# Nanobody contacts with RecX

The target is the regulatory protein RecX from Parabacteroides.

Target sequence: MKEITEAEMLRKMAAYCAASEHCAEEVRKKIDAAGLPGDAAGRIIARLKEEKFIDEARYAHSFTNDKFRFNKWGRVKVAYELQRKNIPEAFINEALASIDEAEYRATLLDLLRGKLKSTKYKDGRDLYAKLSRFAASRGFEGATTYACLRDLVNSTTDEPDDAALE

Starting nanobody, numbered sequentially like the target: EVQLVESGGGLVQPGGSLRLSCTASGMSVRDYVSGWYRQAPGNQRELAATILTFDTTNYADSVKGRFTISRDKNTVYLQMNSLKPEDTAVYYCHLWRLVGGYIIDSYWGQGTQVTVSS

The predicted pose of the binder on its target:
Amino acid sequence: MKEITEAEMLRKMAAYCAASEHCAEEVRKKIDAAGLPGDAAGRIIARLKEEKFIDEARYAHSFTNDKFRFNKWGRVKVAYELQRKNIPEAFINEALASIDEAEYRATLLDLLRGKLKSTKYKDGRDLYAKLSRFAASRGFEGATTYACLRDLVNSTTDEPDDAALE
Amino acid sequence: EVQLVESGGGLVQPGGSLRLSCTASGMSVRDYVSGWYRQAPGNQRELAATILTFDTTNYADSVKGRFTISRDKNTVYLQMNSLKPEDTAVYYCHLWRLVGGYIIDSYWGQGTQVTVSS
């Protein structure tokens, strides 16, 4: 009968962290599933942090880059997911700062253009509400969304009426 | 200064219900991501429920179907039904928002104890 020791779990978790980026929360869940007694999880995580197998600032940056580039998540969704993983707020802010603002806005605008093509609406207010809700569901801030929607509307349908929007 | 005041905690039997409130003095909560964290003794703090902009909600798997987060102008609520001993914890209200792309406004309550015991 084979039971995993703390030292064996440490080696497994070091390999796990070497294969891809993980935060302390993810590693703790893996250790807890194995049912090790006492504070083995705390000791293993402390050692992994000391040896830089776990680095929460590095994790936050990698997570942010991946979720923005691959999943097109806005900053709100990225921030709340990192908070769920118990990442310190300072590291979250450093990671959010790494997103280029022009790229961020362009990404949202592209998402809104795509959504517009598939959205049924009765009038401009209804369209605005639907697109705003979509952007929020992907984690984009209201101010950025408003600016993108204004640009989208001016480039497609409401261009001649800008002076009438008083 | 923003102050978060939690209330509604207490002792309850398994299967019972409680409603937590978090009142934000001096501000509207609608511009904030609002959430309830909980922390049992010896454990890490866990995000139980979140209400985002446009009232999108998210829940930890352990509370889905039993807890409901909601809010009005200046108060965030957590309705907790079908309570279990595992729900025993201090519950903390957390409000935050991005300002200029960063978490600058981030406020925590002092916590309210929920105890579920037979």

All structures and outcomes here are computed, and none has been tested experimentally.

## CDR2 and the CDR3 side chains

The first candidate is L52R+W96F+G101A+Y102F. Binder L52 rests on target Y80, W96 covers V76, A79 and Y80 and hydrogen-bonds to Q83, G101 grazes the surface, and Y102 touches N93 and A97. Carrying these changes, the binder is predicted to bind far worse than the parent, the best design so far. No reliable pose emerges, though phenylalanine would offer less surface than W96 and no side-chain hydrogen bond.

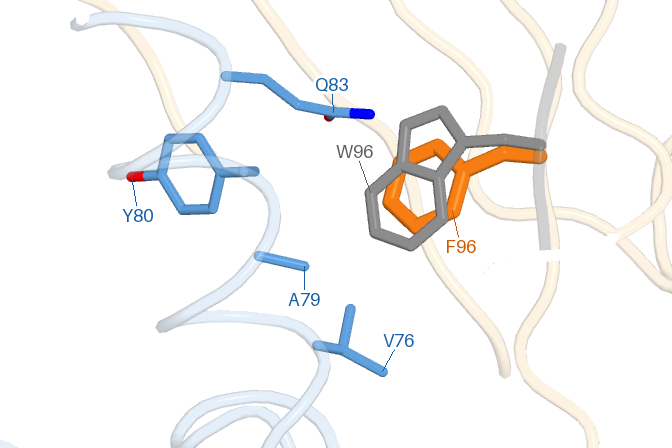
W96F beside target V76, A79, Y80 and Q83, with the old side chain gray, the new one orange and target residues blue. Dashes in these pictures mark polar contacts in a single prediction; some don't hold up in repeat predictions, and the text doesn't count them.

In L52P+N58T+L98F+Y102F, the outgoing L52 and N58 touch target Y80, L98 sits against R75, V76 and E141, and Y102 meets N93 and A97. The modelled interface is much less stable. F98 reaches further, to target A79 and L96, but T58 leaves Y80 and binder F54 slips off S132 and R133. Proline may distort CDR2.

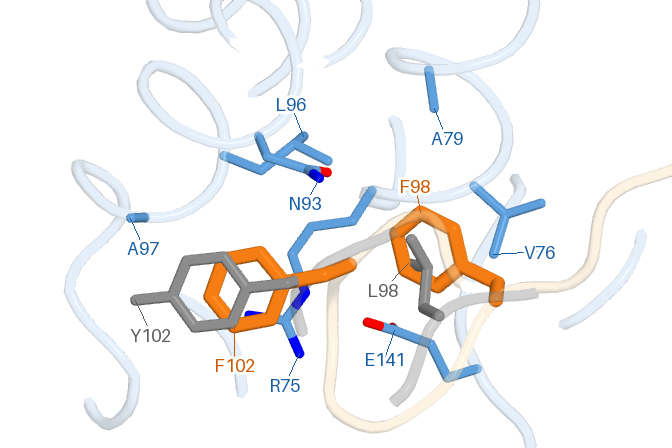
L98F and Y102F near target R75, V76, N93 and A97.

L98M+Y102L+I103H+S106R again replaces L98 and Y102. It also removes I103, which lies against target E89 and I92 and bonds through its backbone to N93, and S106, which hydrogen-bonds to E89. The combination is predicted to be highly unfavorable for binding. Without a dependable pose, the cause stays unclear.

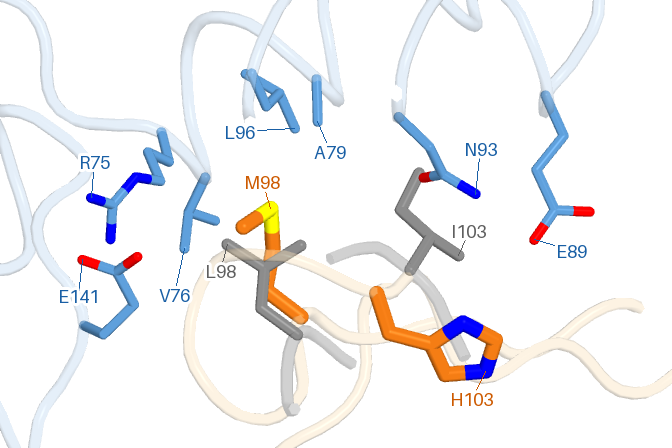
L98M and I103H near target R75, V76, E89 and N93.

F54L+L98I alters L98 and binder F54, which contacts target S132, R133 and A136. The predicted interaction benefits, and this becomes the parent. L54 keeps R133 and A136 but loses S132 and a backbone bond to R133, while I98 keeps the leucine's partners. Isoleucine may fit better between V76 and the carbon stretches of R75 and E141, but the contacts do not explain the gain.

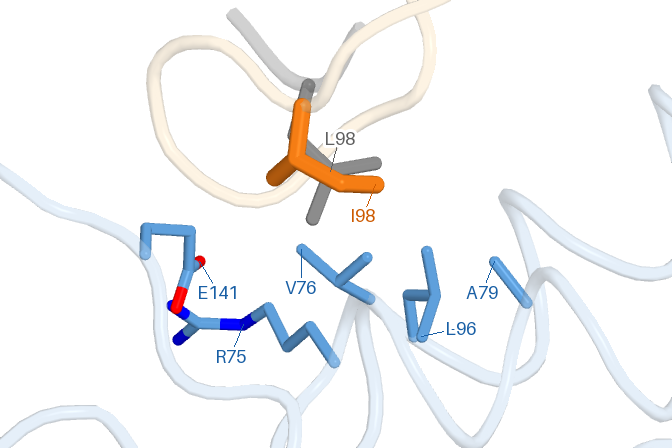
L98I among target R75, V76 and E141.

## The surface around target Y80

T50W+L54Y+G101Y enlarges T50, which touches target Y80, L54 on R133 and A136, and the barely engaged G101. The prediction is a large loss of affinity. W50 adds target R84, Y54 keeps the same partners, and Y101 reaches R75 and target E101. However, binder N58 leaves Y80 and CDR3 contacts shift, suggesting that the bulk displaces neighbors.

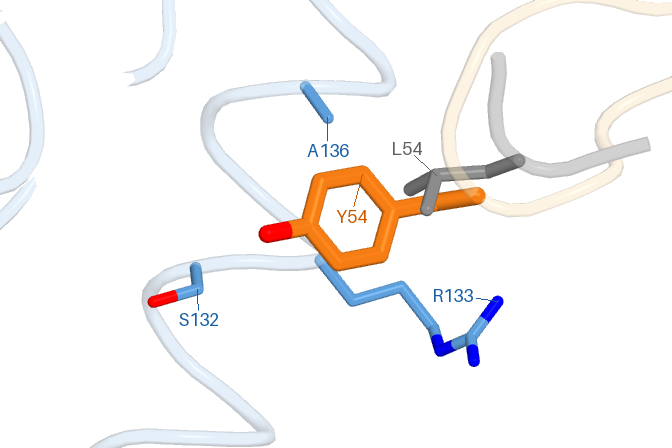
L54Y beside target S132, R133 and A136.

In V33N+S34V+T53V+N58Y, binder V33 brushes target V76, S34 and T53 make no lasting contact, and N58 touches Y80. With these changes, predicted binding improves, giving a new parent. Y58 sets an aromatic ring against Y80 and binder L52 gains V76, although W96 loses V76 and its bond to Q83. The ring is a plausible contributor, but is not tested alone.

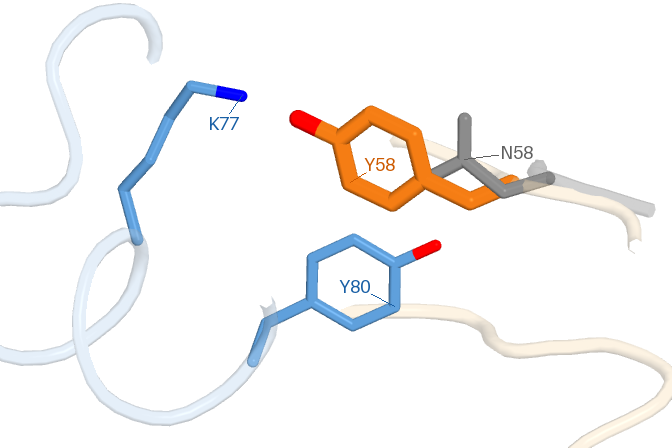
N58Y beside target K77 and Y80.

L54D+Y58F+I98L+Y102Q replaces L54 on target A136, Y58 on Y80, I98 on R75, V76 and E141, and Y102 on N93. This binder is expected to bind much like the parent, which stays. Those contacts persist, and Q102 adds a hydrogen bond to the N93 backbone. Neither 54 nor 102 seems to require a hydrophobic residue.

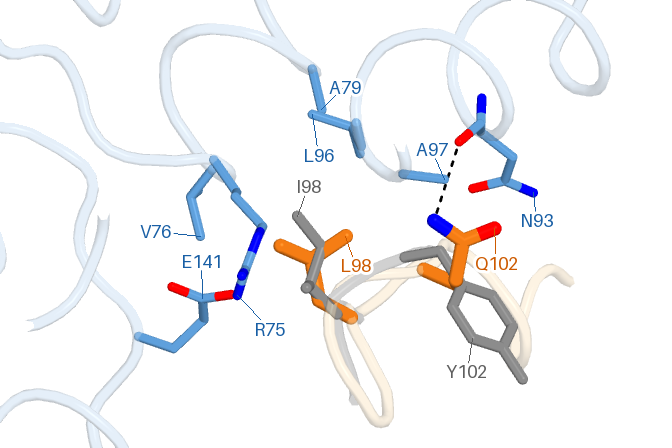
I98L and Y102Q near target R75, V76, N93 and E141.

## CDR3 along target E89 and N93

G101K+Y102N+I103Y changes G101, loosely near target R75 and L96, Y102 on N93, and I103 on E89, I92 and N93. The modelled interface is about as stable as before, and the parent is retained. K101 reaches R75 and target E101, and N102 bonds to the N93 backbone. Y103 largely disengages, but binder I104 takes over its contacts, which may compensate.

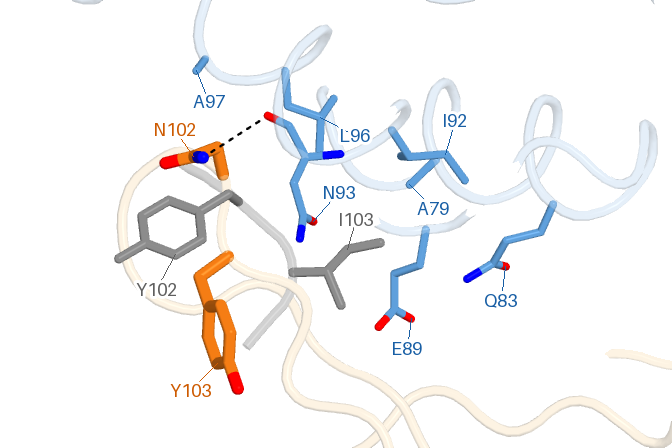
Y102N and I103Y near target E89, I92, N93 and L96.

N33L+Y58I+I98Q+Y102W replaces N33, which skims target V76, Y58 on Y80, I98 on R75, V76 and E141, and Y102 on N93. The set is predicted to be strongly unfavorable, and yields no trustworthy pose. Losing the ring at 58 or placing a polar amide against V76 could each contribute.

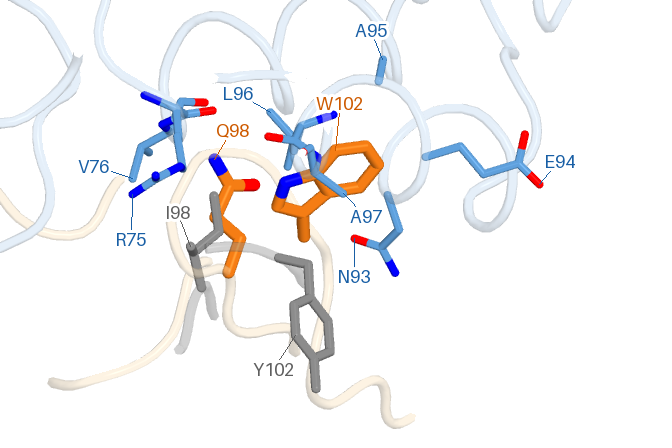
I98Q and Y102W, laid onto the parent's pose, near target R75, V76, N93 and L96.

In L54G+Y102R+D105E, binder L54 touches target A136, Y102 touches N93, and D105 has no stable partner. The computed interaction benefits, and all three changes carry forward. G54 gives up its contact, R102 stays on N93, and E105 remains unengaged. These contacts leave the gain unexplained, but suggest that packing at 54 is dispensable.

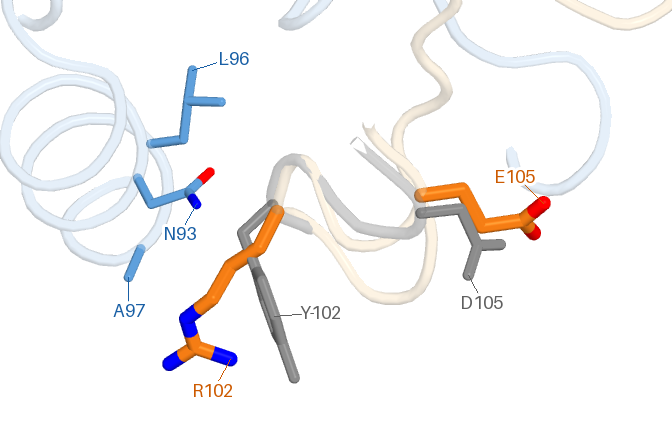
Y102R and D105E near target N93, L96 and A97.

## Hydrogen bonds at positions 58 and 106

Y58F+V99I alters Y58, which in this parent lies on target Y80 and hydrogen-bonds to K77, and V99, which has no regular contact. Predicted affinity is essentially unchanged, so the parent stays. F58 keeps Y80 without the K77 bond, and I99 stays clear of the target. The ring probably matters more than its hydroxyl.

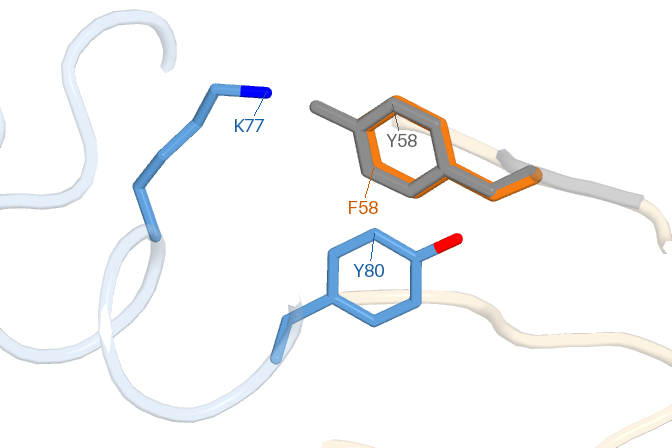
Y58F beside target K77 and Y80.

G101H+S106I replaces the lightly touching G101 and S106, hydrogen-bonded to target E89. When both enter the parent, predicted binding declines. H101 bonds to target R75 and E101, while I106 only presses against E89. Covering a carboxylate with a hydrocarbon in place of a hydroxyl may cost more than histidine adds.

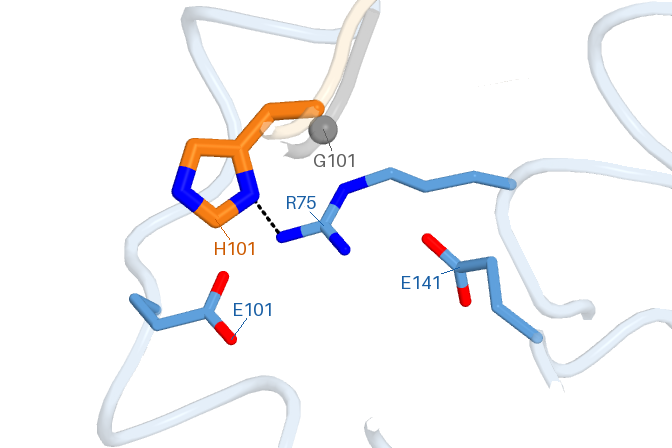
G101H beside target R75, E101 and E141.

Y58T+S106D removes Y58 from target K77 and Y80, and S106 from E89. The resulting binder is predicted to bind worse than the parent. T58 still touches Y80 and hydrogen-bonds to it, but D106 brings negative charge close to E89, and binder R45 loses its backbone bond to N86. Repulsion and the missing ring are both plausible causes.

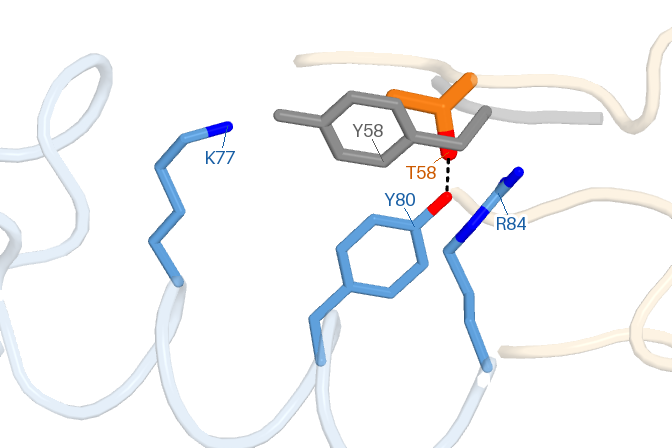
Y58T beside target K77, Y80 and R84.

## Packing around target V76

L52F+W96Y+I103F replaces L52 on target V76, W96 across V76, A79, Y80 and Q83, and I103 at E89 and N93. The computed interface is far less stable, with no convincing pose. All three new residues are nonpolar or aromatic, so shape may matter here beyond hydrophobicity.

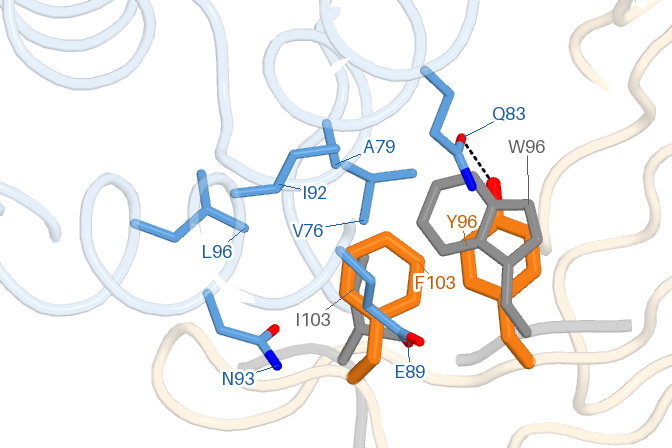
I103F and W96Y near target V76, Q83, E89 and N93.

T50D+I98V changes T50, against target Y80, and I98, against R75, V76 and E141. The pair is predicted to be very unfavorable for binding. Both new residues keep those partners, but binder L52 loses V76. A carboxylate beside the Y80 ring may be poorly solvated, and valine may underfill its site.

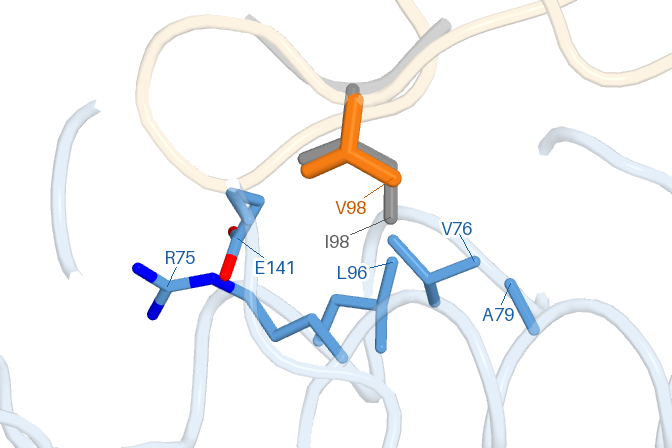
I98V among target R75, V76 and E141.

## What the target asks of a binder

The best design comes from L54G+Y102R+D105E and is predicted to bind far better than the start, with a confidently modelled interface.

Final sequence: EVQLVESGGGLVQPGGSLRLSCTASGMSVRDYNVGWYRQAPGNQRELAATILVGDTTYYADSVKGRFTISRDKNTVYLQMNSLKPEDTAVYYCHLWRIVGGRIIESYWGQGTQVTVSS

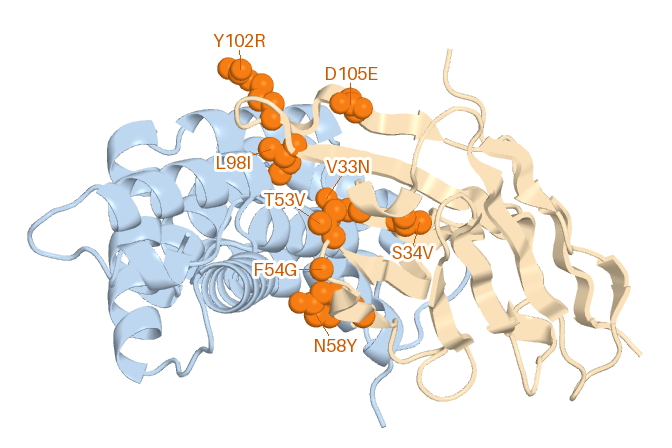
The final complex, with the target pale blue, the binder pale orange and side chains that differ from the start as orange spheres.

The predictions favor a binder that covers target V76 and Y80 with T50, L52, W96 and an aromatic ring, tyrosine or phenylalanine, at 58. Isoleucine or leucine at 98 suits the site by R75, V76 and E141. Binder I103 holds E89 and N93, and the small hydroxyl side chain of S106 complements E89. Framework residues Q44, R45 and L47 extend the interface to target R28, N86 and R84. Position 54 can do without a side chain, and 102 accepts polar residues, including arginine.

The predictions argue against replacing T50, L52 or W96, dropping the ring at 58, and facing target E89 with an acidic or hydrophobic residue at 106. Extra contacts from 101 bring no evident gain. Because every candidate combines changes, these preferences remain inferences.